# Replacements in an antibody Fv against a Dyella DUF1579 protein

The target is a DUF1579 domain-containing protein from Dyella, or possibly one domain of it.

Target sequence: MNGEWQWMAGRWEREERISATRWGPAGVARGCIDARIELGGRLLVQDYRHDRDGATALRVHAVFVAEPAGRVSLYWFDSCGFLPQEPAAGAWCDEVLTIVRRSPRGQTRHRYTPRDAQASRLELASSFDDGVSWEPLMETTYHRIGD

Starting Fv: VH: EVQLQESGPSLVKPSQTLSLTCSVTGDGINSARWSWIRKFPGNKLEYMGYIDDDGSTYYHPSLKSRISITRDTSKNQYYLQLNSVTTEDTATYYCARGRLKYWGQGTSVTVSS VL: DIVLTQSPATLSVTPGDSVSLSCRASQSVRKFLHWYQQKSHESPRLLIKYAKFRVSGIPSRFSGSGSGTDFTLSINSVETEDFGMYFCQQGYTPTYTFGGGTKLEIK

The two are predicted to dock like this:
């Protein structure tokens, strides 16, 4: 029963600042998001395209499922072939959605921070020590371009 | 639990600078957006502006020439500075977090000679 | 700036009455309209976000409706603790604006 899907839905674009990591160099990319509310507000379905150097480098189909007490499950499917065996767990706390995705190679933390109706912030970080410390991966402010 | 507390003078003379502090507990100051809002006599609320988690600021256009919002992460505080006040700036001033769910208790400021 | 016009300015009622408070925006704010209660000597309290979603801990007698430019806060069977000021607030543009308020008072 969280009204935040009303805020997150719509079409968005963003400039993404990618940190240098053990997986690749720093750089800049462009993100495009189409997100829709489905199943009477239970789901937010997000299609995301990540473009770098003039070509699509990543596509994601993500399903955010609202659960009791502000909890959220994230089902993340991407074009890089890493498919979830179970959903990532997250929660809304103090108007910030934090979700941690796990894989054999570590953890990725997503932090979605609403700023206003026209803009939001996403921060990604990686952990290689089971959540003890987090290294920056990507930050962006994305802007609404449509409904 | 996030708590916010305003502090500063209750009386300021016209043409002086109003300076208020918001002290935050239960959260880090660089983890959210932090706002200032004021309520005039007669119950009119005005959103004054914010400082965001990355340090960027936004100010109400009518106040832009004389307002400043800053922060000090080591003290976990953020500040309002309003220059060249007049009696029209008499109000209760509130600090608030995020999209205005968490508010301080408010501090009453009178601008009078 | 988006102007929010609240009506009526004052509602005088007896506990147990049901009331509706109106907020009209000068241009569409879609569903980015929020309702606050402010009792004497207290800070504003968020009741309803995004036109219709009660915040956790808000009694079910409070409900909201509307989209675009016309919004309503309804209180079914007013209780003595409900008396005070009610404000709408739009969060659609970066400069948030508030309505002038409706005072709910005991008859």
């Amino acid at each position: 029963m969280n009204g935040e899907w009303q805020w997150m839905a719509g079409r968005w674009e963003r400039e993404e600042r990618i940190s240098a990591t053990r997986w690749g160099p720093a750089g800049v990319a462009r993100g495009c998001i189409d997100a829709r509310i489905e199943l009477g507000g239970r789901l937010l379905v997000q299609d995301y395209r990540h473009d770098r150097d003039g070509a699509t480098a990543l596509r994601v189909h993500a399903v955010f499922v609202a659960e009791p007490a502000g909890r959220v499950s994230l089902y993340w499917f991407d074009s890089c072939g890493f498919l979830p065996q179970e959903p990532a767990a997250g929660a809304w706390c103090d108007e910030v959605l934090t979700i941690v995705r796990r894989s054999p190679r570590g953890q990725t933390r997503h932090r979605y921070t609403p700023r206003d109706a026209q803009a939001s912030r996403l921060e990604l970080a990686s952990s290689f020590d089971d959540g003890v410390s987090w290294e920056p991966l990507m930050e962006t402010t994305y802007h609404r371009i449509g409904d | 639990e996030v708590q916010l507390q305003e502090s500063g003078p209750s009386l300021v003379k016209p043409s002086q600078t109003l300076s208020l502090t918001c002290s935050v507990t239960g959260d880090g100051i660089n983890s959210a957006r932090w706002s200032w809002i004021r309520k005039f006599p007669g119950n009119k609320l005005e959103y004054m502006g914010y400082i965001d988690d990355d340090g960027s600021t936004y100010y109400h256009p009518s106040l832009k020439s004389r307002i400043s919002i800053t922060r000090d992460t080591s003290k976990n505080q953020y500040y309002l500075q309003l220059n060249s006040v007049t009696t029209e700036d008499t109000a209760t001033y509130y600090c608030a977090r995020g999209r205005l769910k968490y508010w301080g208790q408010g501090t009453s400021v009178t601008v009078s000679s | 700036d988006i102007v929010l016009t609240q009506s009526p300015a004052t509602l005088s009622v007896t506990p147990g009455d049901s009331v509706s408070l109106s907020c009209r925006a000068s241009q569409s704010v879609r569903k980015f309209l929020h309702w606050y209660q402010q009792k004497s000597h207290e800070s504003p309290r968020l009741l309803i976000k995004y036109a219709k979603f009660r915040v956790s801990g808000i009694p079910s007698r409070f409900s909201g409706s509307g989209s675009g430019t016309d919004f309503t806060l309804s209180i079914n069977s007013v209780e003595t603790e409900d008396f005070g000021m009610y404000f709408c607030q739009q969060g659609y543009t970066p400069t948030y604006t508030f309505g002038g308020g409706t005072k709910l008072e005991i008859k």

The target site combines an N-terminal patch around Glu4 and Trp7, an acidic Asp94–Glu95 loop, a strand and turn around Arg115, and the C-terminal Asp147. Numbering is sequential along each chain.

All structures and outcomes here come from computation, not experiment. Each trial modifies the reference, the best design so far, and is compared with it.

## Trial 1: heavy-chain Ser31→Gln, light-chain Phe53→Val

Heavy-chain Ser31 grazes target Arg111, while light-chain Phe53 rests on target Gly3 and Gln6. The pair is predicted to destabilize the complex and is dropped. No reliable pose emerges, though lost aromatic packing may contribute.

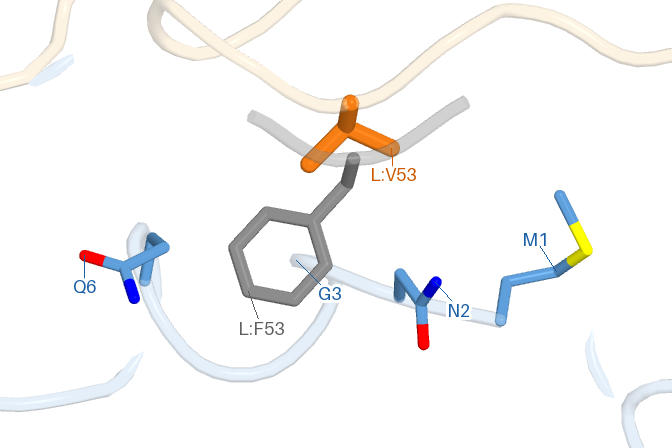
Light-chain Phe53→Val near target Gly3 and Gln6, with the old side chain gray, the new one orange and target residues blue. In every panel, a dashed line is a polar contact in that particular model; the description keeps to bonds found in a majority of the models.

## Trial 2: heavy-chain Tyr102→Asn, light-chain Tyr50→His

Heavy-chain Tyr102 hydrogen-bonds to target Asp94; light-chain Tyr50 covers the N-terminal patch, bonding to Glu4. Predicted stability is about unchanged, so the reference stays. Asparagine loses steady contact, but histidine hydrogen-bonds to target Trp7 and the Gly3 backbone, possibly compensating.

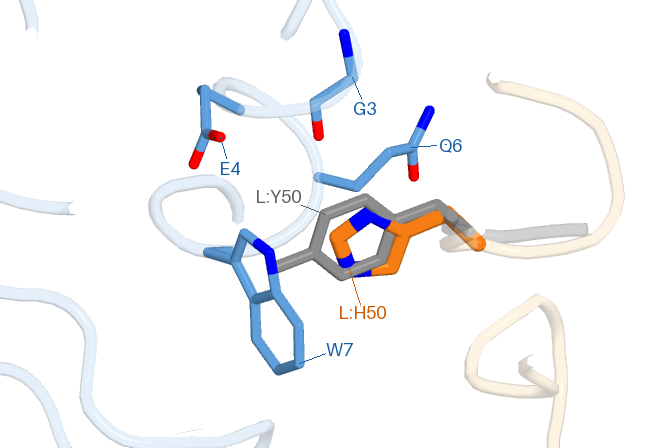
Light-chain Tyr50→His with target Gly3, Glu4, Gln6 and Trp7.

## Trial 3: heavy-chain Arg33→Ile and Arg99→Asp

Heavy-chain Arg33 and Arg99 form salt bridges with target Asp116 and Glu4, respectively. The replacements are predicted to destabilize the complex greatly and are discarded. The pose is uncertain, but removing positive charge and adding a carboxylate probably suits these acidic partners poorly.

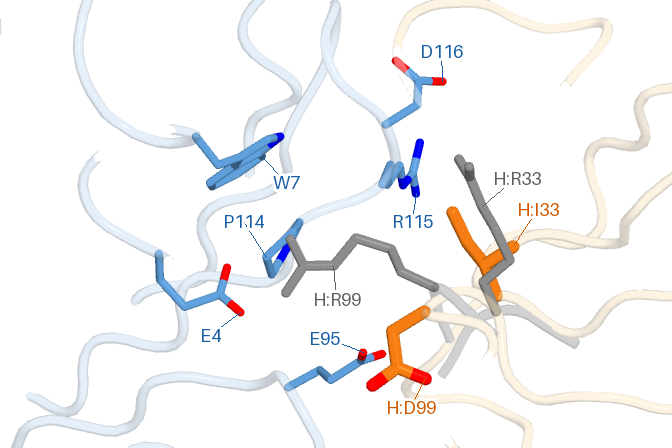
Heavy-chain Arg33→Ile and Arg99→Asp, overlaid on the reference pose, near target Glu4, Glu95 and Asp116.

## Trial 4: light-chain Phe32→Tyr and Tyr50→Arg

Both light-chain rings lie against target Trp7, and Phe32 also meets target Ala117. Strong destabilization is predicted, and the reference stands. Without a dependable pose, one can only suspect that this patch accommodates the added polarity and charge badly.

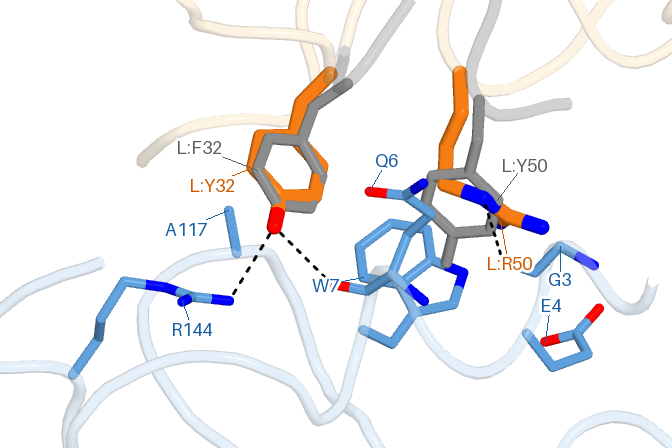
Light-chain Phe32→Tyr and Tyr50→Arg around target Glu4, Trp7 and Ala117.

## Trial 5: heavy-chain Arg33→Ser, light-chain Lys49→Tyr

Heavy-chain Arg33 pairs with target Asp116, and light-chain Lys49, in the framework, with target Glu4. This combination is predicted to destabilize the complex severely and is rejected. The variant cannot be placed confidently; losing the charge pairs is a plausible cause.

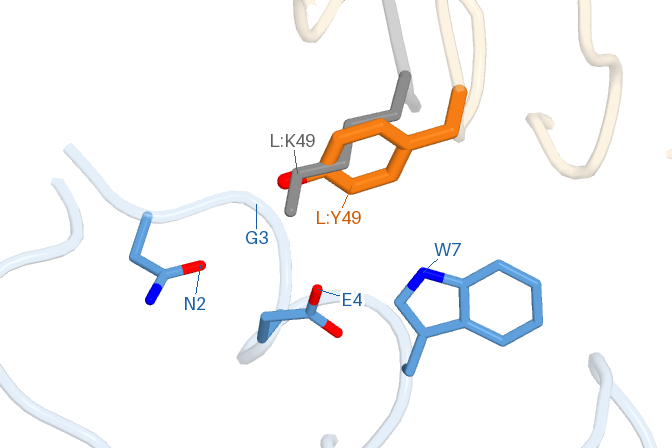
Light-chain Lys49→Tyr beside target Asn2, Gly3 and Glu4.

## Trial 6: heavy-chain Asp52→Ser and Tyr102→His

Heavy-chain Asp52 makes a salt bridge to target Arg115, while heavy-chain Tyr102 bonds to target Asp94. The changes are predicted to destabilize the complex and are not kept. Serine only brushes Arg115, and histidine makes no lasting contact. Since trial 2 tolerates losing the tyrosine, the looser hold on Arg115 seems the likelier cause.

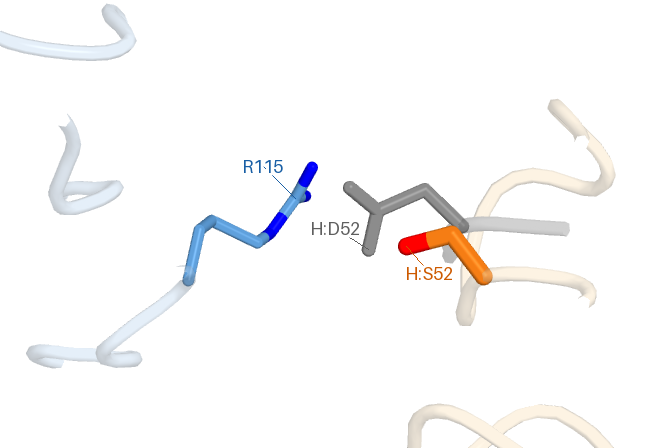
Heavy-chain Asp52→Ser beside target Arg115.

## Trial 7: heavy-chain Gly98→Ala and Arg99→Asn

In CDR-H3, Gly98 skims target Glu95, and Arg99 engages target Glu4, Glu95 and Pro114. Predicted stability holds roughly level, leaving the reference in place. Neither new residue makes much contact, but salt bridges from heavy-chain Lys101 to target Asp94 and light-chain Lys49 to target Glu95 may offset the loss.

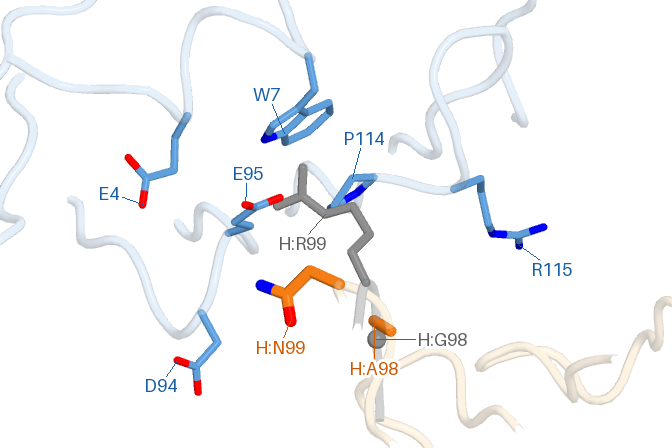
Heavy-chain Gly98→Ala and Arg99→Asn near target Glu4, Asp94 and Glu95.

## Trial 8: heavy-chain Arg33→Glu and Arg99→Lys

These heavy-chain arginines pair with target Asp116 and Glu4. A large destabilization is predicted, so both stay. No trustworthy pose results. Lysine preserves its charge, which makes repulsion between the new glutamate and target Asp116 the more natural suspect.

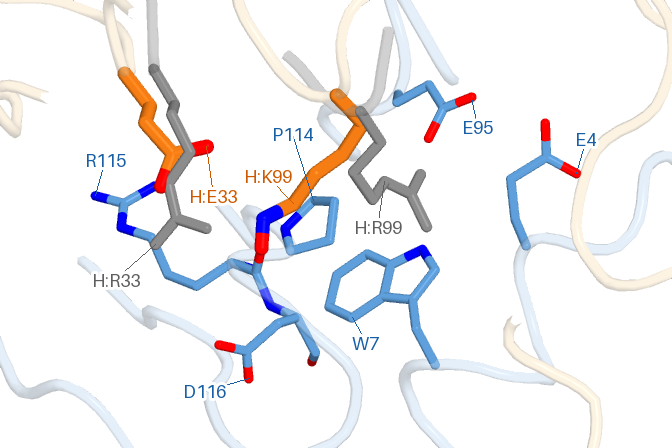
Heavy-chain Arg33→Glu and Arg99→Lys with target Glu4, Glu95 and Asp116.

## Trial 9: heavy-chain Ala32→Ile and Asp52→Phe

Heavy-chain Ala32 has no persistent contact, whereas heavy-chain Asp52 pairs with target Arg115. Together the replacements are predicted to stabilize the complex, and the variant becomes the reference. Isoleucine lies against target Val96 and Thr113, and phenylalanine against target Thr113, Arg115 and Arg121. Added nonpolar packing appears to outweigh the lost salt bridges, including that between heavy-chain Arg33 and target Asp116.

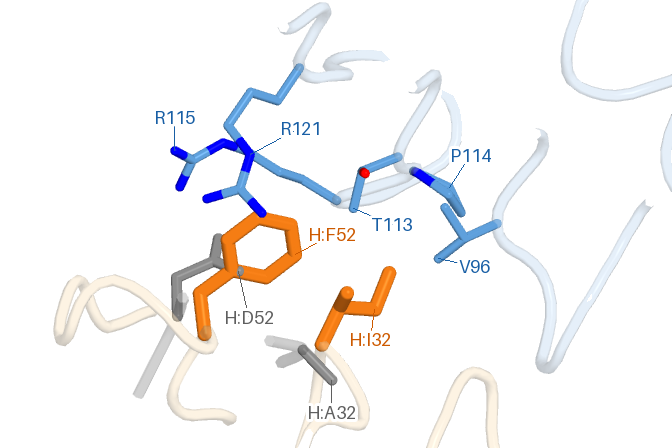
Heavy-chain Ala32→Ile and Asp52→Phe with target Val96, Thr113, Arg115 and Arg121.

## Trial 10: light-chain Gly91→Ser and Tyr92→Trp

In CDR-L3, Gly91 grazes target Ala117, and the Tyr92 backbone hydrogen-bonds to target Gln118. The pair is predicted to stabilize the complex and joins the reference. Tryptophan keeps that bond and packs against target Ala117 and Arg144, while serine makes only glancing contact. The broader ring may explain the gain, though neither replacement is tested alone.

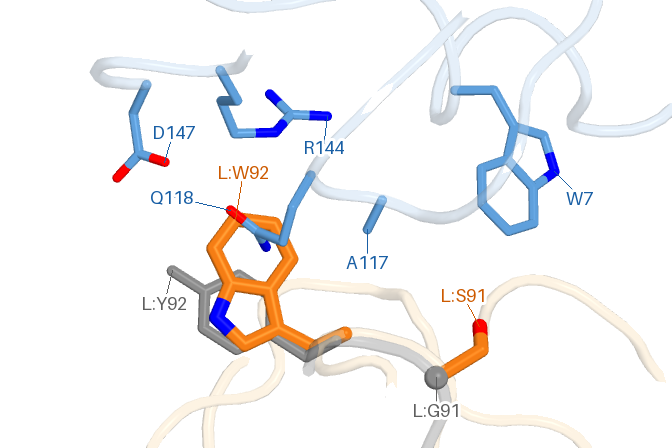
Light-chain Gly91→Ser and Tyr92→Trp near target Ala117, Gln118 and Arg144.

## Trial 11: heavy-chain Phe52→Asp, light-chain Arg30→Trp

Heavy-chain Phe52 rests on target Thr113 and Arg115; light-chain Arg30 pairs with target Asp147. The changes are predicted to destabilize the complex sharply and are dropped. Aspartate regains its Arg115 salt bridge, but tryptophan merely leans on Asp147. Depriving that carboxylate of its positive partner may be costly.

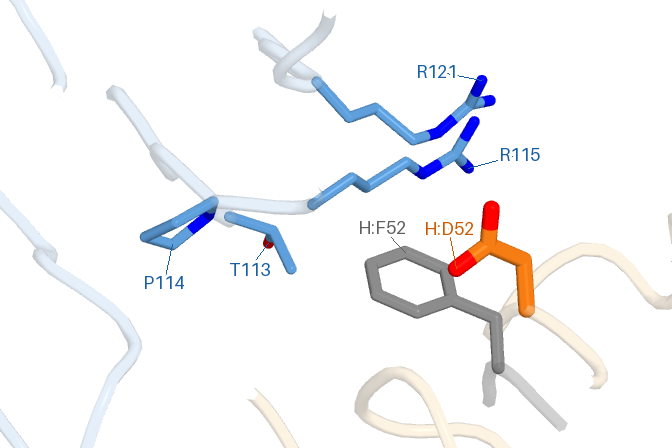
Heavy-chain Phe52→Asp near target Thr113, Arg115 and Arg121.

## Trial 12: heavy-chain Arg33→Tyr, light-chain Lys49→Tyr

Heavy-chain Arg33 bonds to the target's Arg115 backbone, and light-chain Lys49 engages target Asn2 and Glu4. Destabilization is predicted, so the reference holds. The heavy-chain tyrosine only skims target Pro114 and Arg115, and the light-chain one sits on target Gly3. Such packing apparently cannot replace the lost hydrogen bonds and salt bridge.

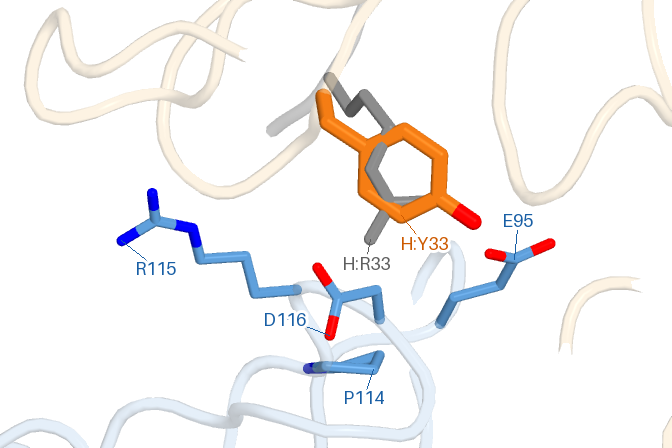
Heavy-chain Arg33→Tyr beside target Pro114, Arg115 and Asp116.

## Trial 13: light-chain Arg30→Glu and Trp92→Ser

Light-chain Arg30 pairs with target Asp147, while light-chain Trp92 covers target Ala117 and Arg144. The replacements are predicted to destabilize the complex greatly and are discarded. The pose is unresolved; charge repulsion and lost ring packing could both contribute.

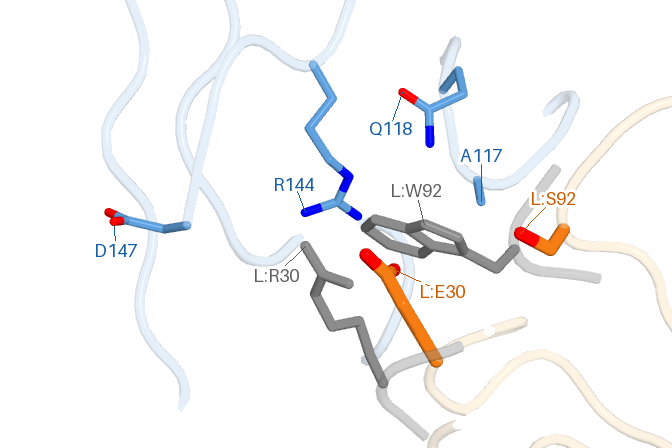
Light-chain Arg30→Glu and Trp92→Ser with target Ala117, Arg144 and Asp147.

## Trial 14: heavy-chain Arg33→His and Tyr50→Trp

Heavy-chain Arg33 bonds to the target's Arg115 backbone, and heavy-chain Tyr50 lightly touches target Arg115 and Asp116. Predicted stability hardly moves, and the reference remains. Histidine grazes Arg115, and tryptophan finds no steady partner. The arginine may be more dispensable here because this reference already lacks its Asp116 salt bridge.

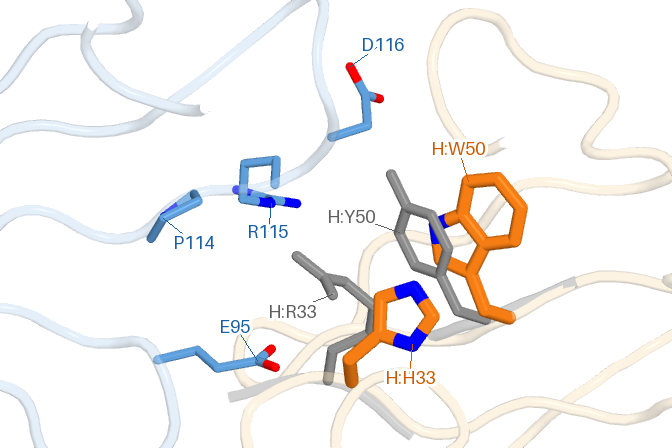
Heavy-chain Arg33→His and Tyr50→Trp near target Arg115 and Asp116.

## Trial 15: heavy-chain Phe52→Asp and Tyr58→Gly

In CDR-H2, Phe52 lies against target Thr113 and Arg115, while Tyr58 has no lasting contact. The pair is predicted to stabilize the complex and is kept. Aspartate again pairs with target Arg115, and salt bridges return from heavy-chain Arg33 and Asp53 to target Asp116 and Arg115. This network may help, but contacts do not explain the role of glycine, which has no steady partner. Trial 11 shares the aspartate, suggesting that light-chain Arg30→Trp is the liability there.

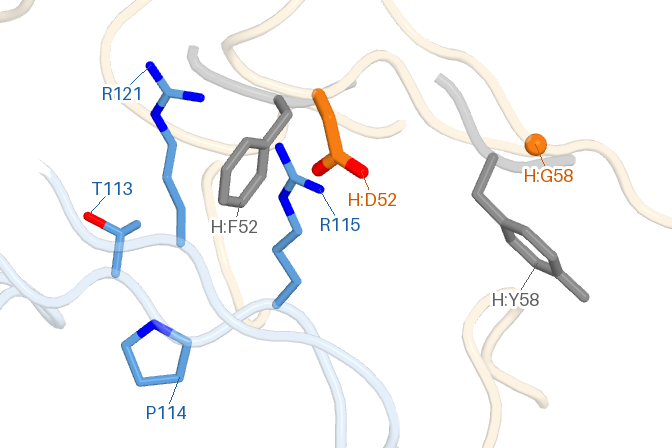
Heavy-chain Phe52→Asp and Tyr58→Gly with target Thr113, Arg115 and Arg121.

## The final design and what the predictions favor

The best design is that of trial 15. It carries heavy-chain Ala32→Ile and Tyr58→Gly with light-chain Gly91→Ser and Tyr92→Trp, while heavy-chain position 52 is back to aspartate. Its interface is confidently modelled, and the complex is predicted to be far more stable than at the start.

Final Fv: VH: EVQLQESGPSLVKPSQTLSLTCSVTGDGINSIRWSWIRKFPGNKLEYMGYIDDDGSTGYHPSLKSRISITRDTSKNQYYLQLNSVTTEDTATYYCARGRLKYWGQGTSVTVSS VL: DIVLTQSPATLSVTPGDSVSLSCRASQSVRKFLHWYQQKSHESPRLLIKYAKFRVSGIPSRFSGSGSGTDFTLSINSVETEDFGMYFCQQSWTPTYTFGGGTKLEIK

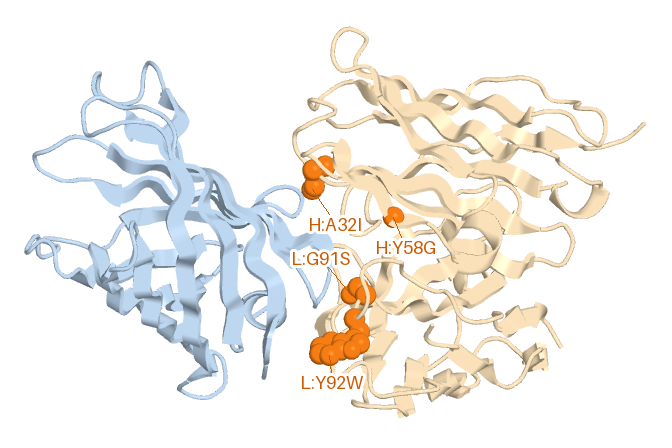
The whole final complex, with the target pale blue, the binder pale orange and side chains that differ from the start as orange spheres.

The predictions favor matching charges patch by patch, although paired replacements leave individual contributions inferred. Heavy-chain Asp52, Asp53 and Asp54 face the target's Arg115–Arg121 pair; phenylalanine can also serve at position 52, whereas serine appears poorer. The target's acids call for positive partners: heavy-chain Arg33 for Asp116, heavy-chain Arg97 and Arg99 for the Asp94–Glu95 loop, light-chain Lys49 for Glu4 and light-chain Arg30 for Asp147.

The favored packing comes from rings at light-chain 32, 50 and 53 over the target's N-terminal patch, light-chain Trp92 on target Ala117 and Arg144, and heavy-chain Ile32 on target Thr113. Histidine at light-chain 50 or heavy-chain 33, and asparagine at heavy-chain 99, are tolerated in the combinations tried. The predictions argue against placing carboxylates opposite the target's acids, trading the light-chain salt bridges for aromatic bulk, or replacing the light-chain contact rings with small or charged side chains.